# Mutating an antibody Fv against a plant ACT-like domain

This site posed a problem of mixed chemistry: a glutamate and an arginine sat side by side on a helix, flanked by hydrophobic patches. A binder had to accommodate opposite charges and nonpolar surface within one footprint. The target was an ACT-like domain-containing bHLH transcription factor from rosid plants.

Target sequence: MKEEESVGASASCNSSVADVQVKISGSNVIVRVISHKIVGQVSKIITVFERLSFEVLHLNISSMEDTVLYQFVVKIGLECQLSLEELAVGVQQTFCDQKMLTSTG

Starting Fv: VH: QVQLQESGAELMKPGASVKLSCKTSGYTFTNFNMEWLKQRPGHGLEWVGEIIIVLNVPKYNEKFKGRATFTADTSSNMAYMQLSSLTTEDSAIYYCARDHDDGVPAMDYWGQGTSVTVSS VL: DIVMTQSPSSLSVSAGEKVTLSCKSSQSLLNSYTGNNYLAWYQQKPGQAPKLLIYGASTRASGVPDRFTGSGSGTDFTLTISSVQAEDLAVYYCQNTNPRLSTFGAGTKLELK

In silico complex, binder last:
């Protein structure tokens, strides 16, 4: 398993928006997200975990100026086949701005 | 503009399998999840499940697990649902719908529906 | 599973009247981390696919007229149509939008007299 999944995932999103790191911690996973403040962003991230049937055990949100650090402790399901890199991509994707587009541009 | 175009009506026999398609346009396919729904006359709407497109991870309502299979082709912006071991209770209109995934789930765009009729 | 109970099952009203539709869930739909209710309302006109009206219990979707108002939290939710118009003839569904397992109410059929 890869030691650090700070991939700067670019599947559909600019990595300059958020830095996502995912690490194994015993039987859990720690997901750290560093980004600028975005209204409603924590809800988007939690929804990804909920869709994957993960349980958020702990969430710490720290901010300084215009930067926010989210730290999730997440219990993953035994049936989960995602790599840590893929999980980071899923979280990174929540920062994509496509969902705010108007109907024609 | 966002569009979801579903495949045409299907006439099927019990025990067969059907594969329904949902062609999307007007948005970035991998930025959203795809939901599948069933509607029988007199039974309202029933959630069949969803697929997380960017991760290629399906999730099924337990009532359909083992019979429903969701797939997606990101090169063609197509989502698919295959339903096996058909019975007359599977006769319904099936919808694909986009989940806006805005931290509060909801289906903001729907296909026109595909009618599946299962009869002997 | 979370059971969604809608009432009434059908309703016949005159144009211009105020209509209140009820949706109750067997468990709270309030997400304790975000404070968001995982509840949506849909309108389905005859021969058409459902259309999103309200999400998050109270947020109107784009293009939905102001006469549609969603309210409530936790287990009790209401869709109010302040002045019913002829084009509002439809079945209205509420949905538990929890990504773990989504369920729908049986619908309320709105008819004009």

Nothing was measured in a lab, and both the structures and the effects of mutations were computed. Numbering runs sequentially along each chain, and binder residues are labelled heavy or light. Each mutant was built on and compared with the template, the best design up to that point, which only an improvement could replace.

Mutant 1. Light N31Q lengthened a CDR-L1 amide that hydrogen-bonded to target E50. According to the structural model, the mutation increased binding, and it entered the template. Glutamine kept the bond, while heavy V57 and heavy G103 lost contacts and heavy E50 settled against target R51. The extra reach may have let the amide meet the glutamate more comfortably.

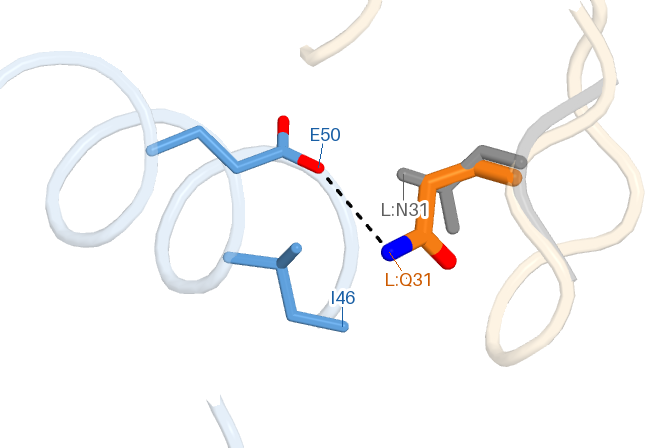
Light N31Q near target I46 and E50, with the old side chain gray, the new one orange and target residues blue. The close-ups each come from a single predicted structure, whose polar contacts are dashed; the text follows the consensus of the predictions, so the two can differ.

Mutant 2. Heavy G26P replaced a CDR-H1 glycine that had no lasting contact with the target. It was expected to leave affinity essentially intact. Proline also stayed clear of the target, which probably explained the tolerance, although heavy V57 regained contact with target L82.

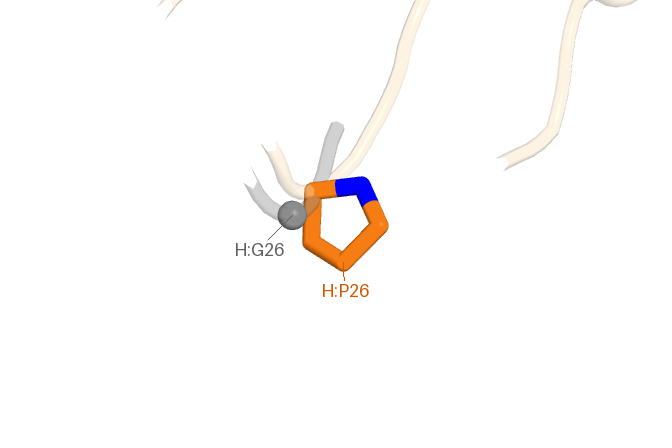
Heavy G26P, with no target residue near enough to be drawn.

Mutant 3. Heavy N33T/light N98D changed a CDR-H1 residue lying against target R51 and a CDR-L3 residue with no stable target partner. Placed in the template, the pair shifted predicted binding favorably and was kept. Threonine still touched target R51, and the aspartate remained unengaged. Light R100 traded a hydrogen bond to the target F54 backbone for a salt bridge with target E50. That bridge may have helped, but neither mutation could be credited alone.

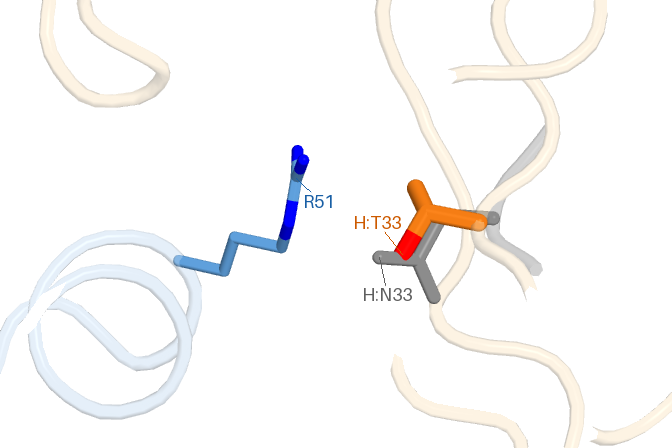
Heavy N33T beside target R51.

Mutant 4. Heavy G103S added a side chain where CDR-H3 grazed target S43, K44 and T47. With it, the modelled binder appeared to bind about as tightly. Serine made only glancing contacts too, and a new salt bridge between heavy D101 and target K44 brought no evident benefit.

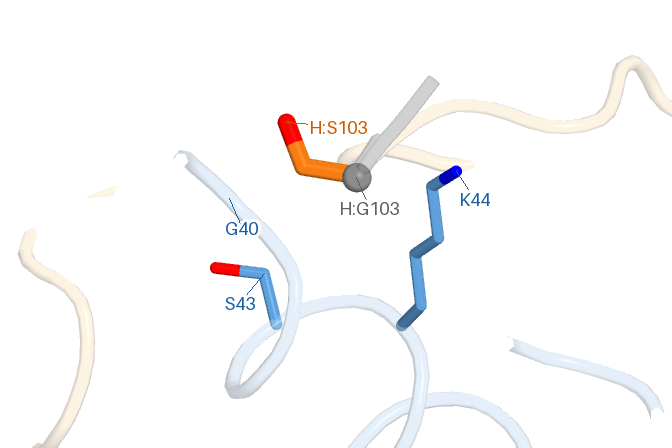
Heavy G103S near target G40, S43 and K44.

Mutant 5. Heavy T33W/light T34V replaced threonines resting on target R51 and S43, respectively. In predicted binding, this was a step backward from the template. Tryptophan touched target R51 and Q93, valine only brushed the surface, and light Q31 switched its hydrogen bond from target E50 to the target S43 backbone. The bulky ring may have displaced the binder, though its effect was not isolated.

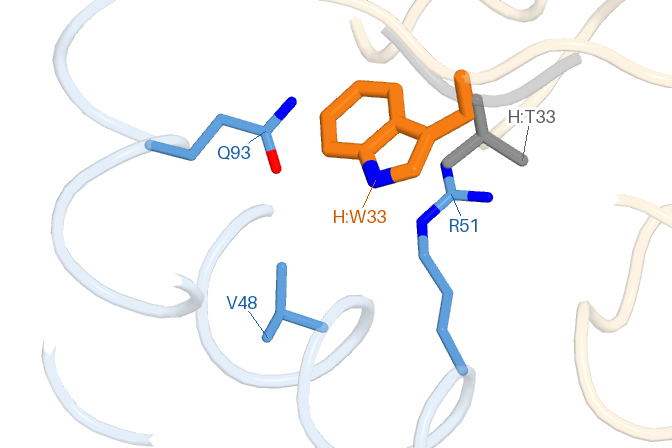
Heavy T33W near target V48, R51 and Q93.

Mutant 6. Light T34I removed the hydroxyl from the CDR-L1 residue against target S43. The prediction was rough parity in affinity. Isoleucine preserved that contact, suggesting that the hydroxyl was dispensable, and light Q31 took over from light Y33 against target I46.

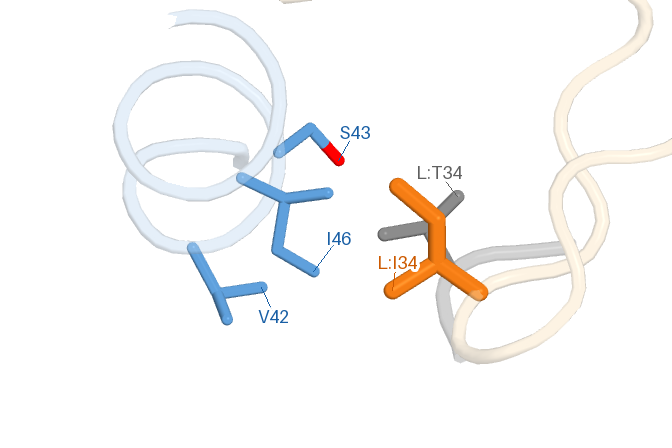
Light T34I near target V42, S43 and I46.

Mutant 7. Heavy D101W/light R100Y put aromatics in place of a CDR-H3 aspartate touching target T47 and the CDR-L3 arginine paired with target E50. According to the model, binding decreased sharply. Tryptophan lay against target T94 and Q98, while tyrosine hardly reached target E50. Either the added bulk in CDR-H3 or the loosened hold on the glutamate could have been responsible.

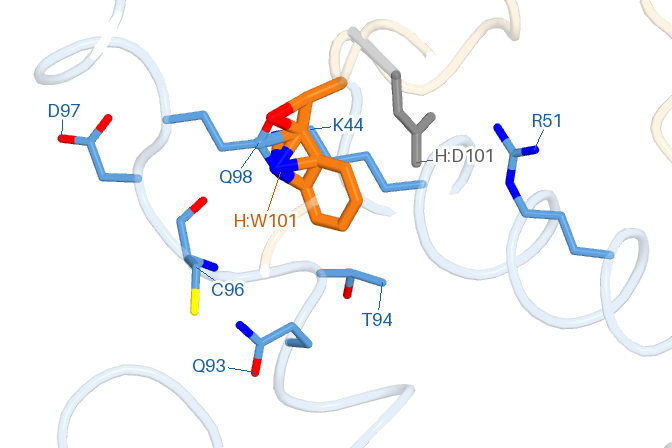
Heavy D101W amid target residues including K44, R51, T94 and Q98.

Mutant 8. Heavy D99S/light Y33I altered a CDR-H3 aspartate salt-bridged to target R51 and a CDR-L1 tyrosine that covered target I46, V56 and L59 and bonded to the strand backbone. The pair was expected to leave affinity about the same. Serine hydrogen-bonded to target R51, and isoleucine still covered target I46 and V56, so each apparently preserved enough of the original chemistry.

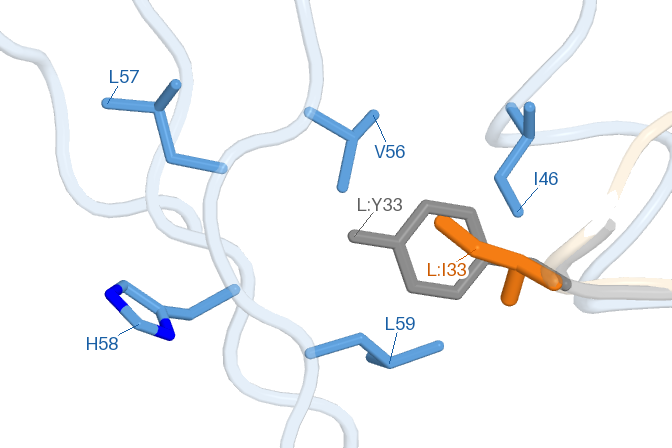
Light Y33I near target I46 and the strand from V56 to L59.

Mutant 9. Heavy N31D/light N36P replaced two CDR1 asparagines. The first touched target C96 and bonded through its backbone to target Q93, and the second hydrogen-bonded to target S43. In the template, the pair shifted computed binding unfavorably. Both bonds disappeared, as did the one from light Q31 to target E50. These losses probably outweighed gains such as a salt bridge from heavy D101 to target R51.

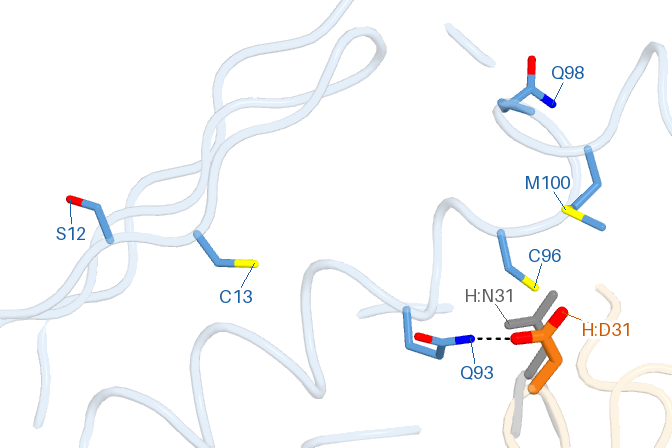
Heavy N31D with nearby target residues including Q93, C96 and Q98.

Mutant 10. Heavy K59V shortened a CDR-H2 lysine that lay along target R51 and hydrogen-bonded to the backbone of target E50 and R51. With it, the modelled binder appeared to bind far less tightly. Valine scarcely reached target R51, and light R100 lost its salt bridge. Lysine's length and amine likely suited the exposed carbonyls near the end of the helix.

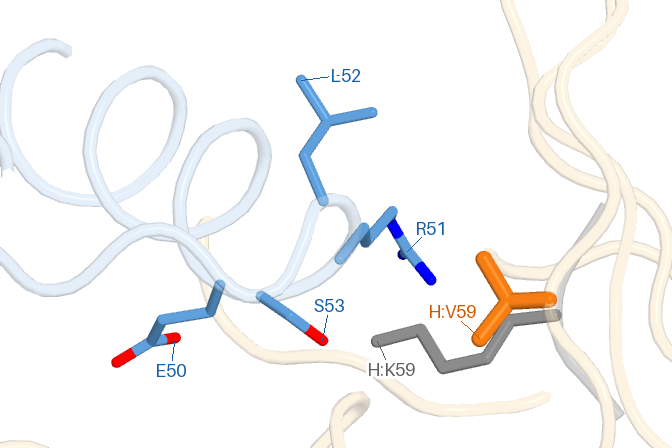
Heavy K59V near target E50, R51, L52 and S53.

Mutant 11. Heavy F32T/heavy D99Y changed a CDR-H1 ring that skimmed target Q93 and the aspartate paired with target R51. In predicted binding, this was a long step backward. Threonine made no lasting contact, tyrosine leaned on target R51 without a polar bond, and heavy E35 also lost its bridge to that arginine. Depriving a partly buried charge of partners was a plausible cause, although losing the phenylalanine may have contributed.

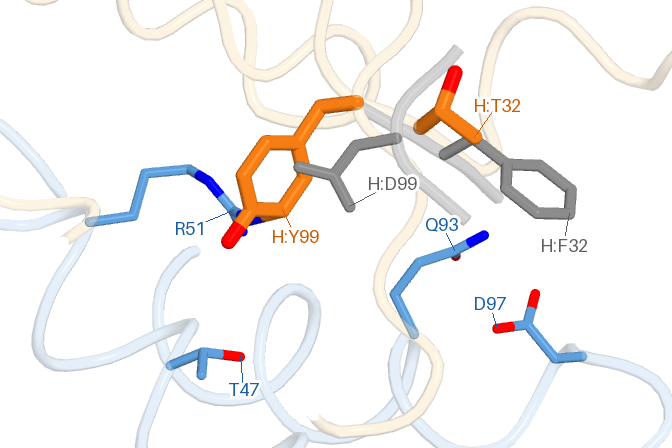
Heavy F32T/heavy D99Y near target T47, R51, Q93 and D97.

Mutant 12. Heavy E35Y replaced a CDR-H1 glutamate salt-bridged to target R51. Predicted affinity came out about level. Tyrosine hydrogen-bonded to the arginine, suggesting that a neutral partner sufficed while other acids remained nearby.

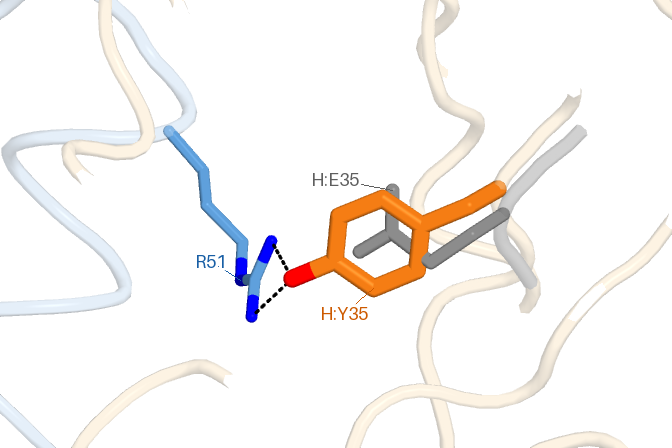
Heavy E35Y beside target R51.

Mutant 13. Heavy I52L/heavy D101G changed a CDR-H2 residue against target R51 and L52, and the aspartate on target T47. According to the model, the pair increased binding, and this mutant became the template. Leucine kept only the contact with target L52, and glycine grazed target K44. Target T47 lost contact with heavy P105 but gained a hydrogen bond with the heavy G103 backbone. A more flexible CDR-H3 or a better hydrophobic fit might have helped, but the two were not tested separately.

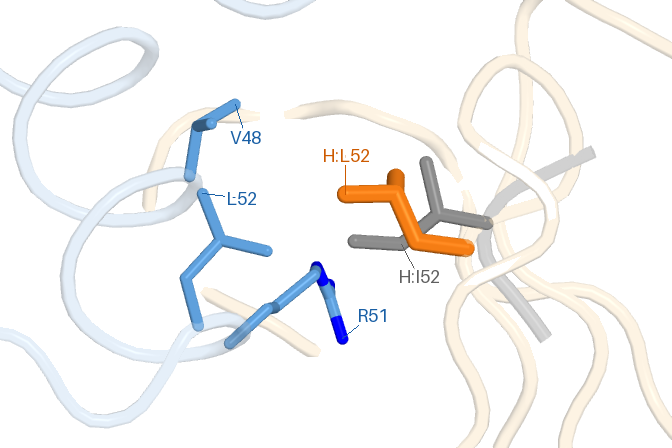
Heavy I52L near target V48, R51 and L52.

Mutant 14. Light R100H replaced the arginine that lay against target E50 and paired with its charge. It was expected to leave affinity largely intact. Histidine stayed against the glutamate without a salt bridge, implying that close contact could be enough here.

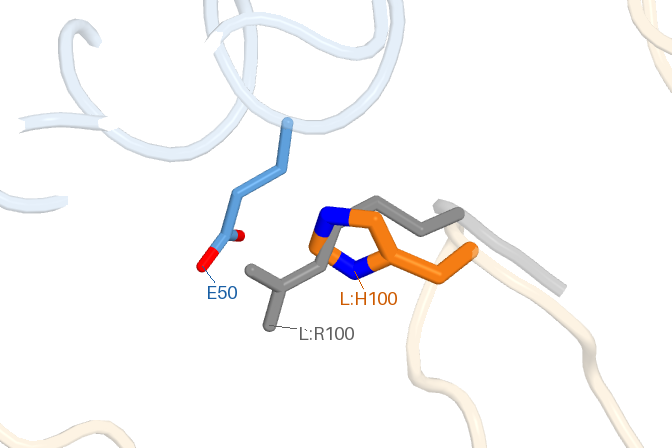
Light R100H beside target E50.

Mutant 15. Heavy V54L enlarged a CDR-H2 residue resting on target Q93. Placed in the template, it left predicted binding about where it was. Leucine met the same partner, so its extra carbon seemed to add little.

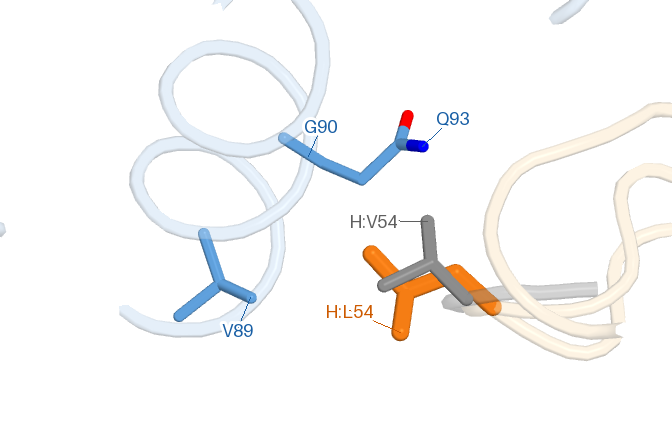
Heavy V54L near target V89, G90 and Q93.

Mutant 16. Light Q31D put an acid in place of the amide bonded to target E50. With it, the modelled binder appeared to bind less tightly. The hydrogen bond gave way to neighboring negative charges, which probably repelled each other, and light Y33 lost its bond to the target L57 backbone.

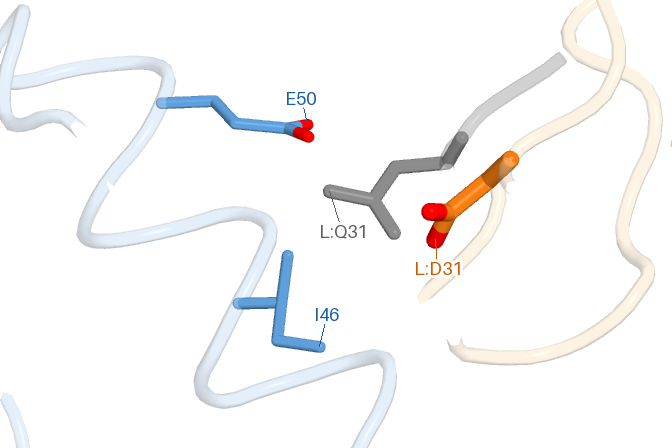
Light Q31D near target I46 and E50.

Mutant 17. Heavy K59L replaced the lysine bonded to the backbone of target E50 and R51. In predicted binding, it fell behind the template. Leucine still lay along target R51 but could not make the hydrogen bonds. That retained contact may explain why it cost less than valine had, though the templates differed.

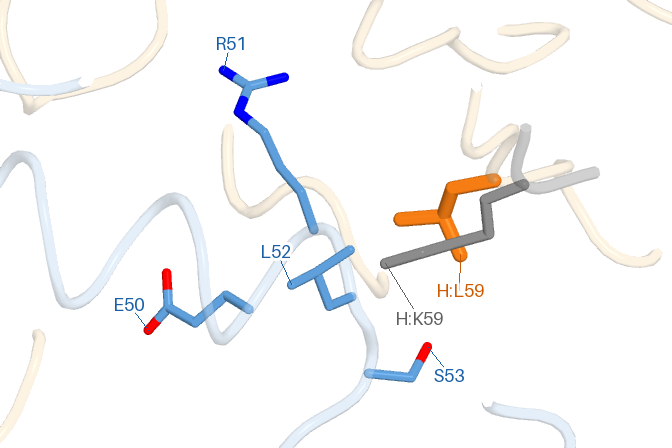
Heavy K59L near target E50, R51, L52 and S53.

Mutant 18. Heavy D99R/light Q31S reversed the charge paired with target R51 and shortened the side chain bonded to target E50. The result was a large loss of predicted affinity. The binder could not be placed reliably, so no contacts were available to explain it. Repulsion between arginines was a reasonable guess, but the serine could also have mattered.

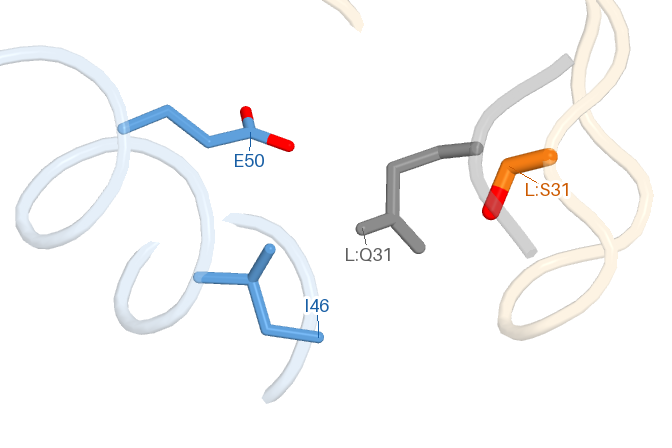
Light Q31S laid onto the template's pose, near target I46 and E50.

The best design overall was mutant 13, carrying heavy N33T/I52L/D101G and light N31Q/N98D. Its predicted binding was far better than that of the starting Fv, and its interface was modelled with confidence.

Final Fv: VH: QVQLQESGAELMKPGASVKLSCKTSGYTFTNFTMEWLKQRPGHGLEWVGEILIVLNVPKYNEKFKGRATFTADTSSNMAYMQLSSLTTEDSAIYYCARDHGDGVPAMDYWGQGTSVTVSS VL: DIVMTQSPSSLSVSAGEKVTLSCKSSQSLLQSYTGNNYLAWYQQKPGQAPKLLIYGASTRASGVPDRFTGSGSGTDFTLTISSVQAEDLAVYYCQNTDPRLSTFGAGTKLELK

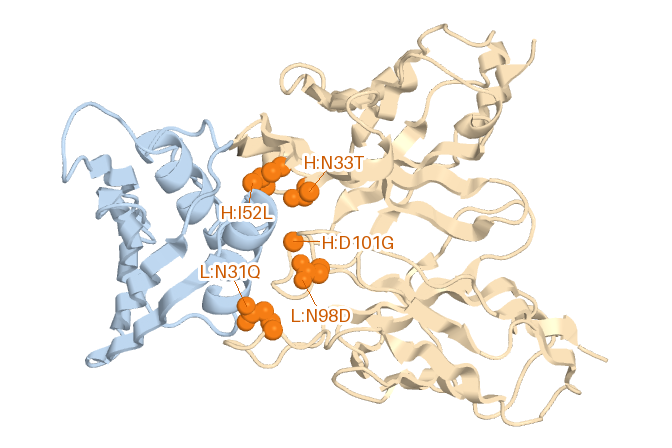
The final complex, with the target pale blue, the binder pale orange and side chains that differ from the start as orange spheres.

The predictions favored a polar, acidic pocket around target R51, built from heavy E35, E50 and D99 with a small threonine at heavy 33. Neutral replacements at heavy 35 or 99 were tolerated when they still hydrogen-bonded to the arginine. Target E50 was best served by glutamine at light 31, supported by light Y38 and by arginine or histidine at light 100. Lysine was preferred at heavy 59, where it reached the backbone of both charged target residues.

Around this center, nonpolar heavy L52, L55 and V57 covered the patch at target L52 and L82, while tyrosine or isoleucine at light 33 covered target I46 and V56. The predictions argued against an acid at light 31 and an aliphatic residue at heavy 59. Less certainly, because the evidence came from paired mutations, they also disfavored tyrosine or arginine at heavy 99, tryptophan at heavy 33 or 101, and proline at light 36.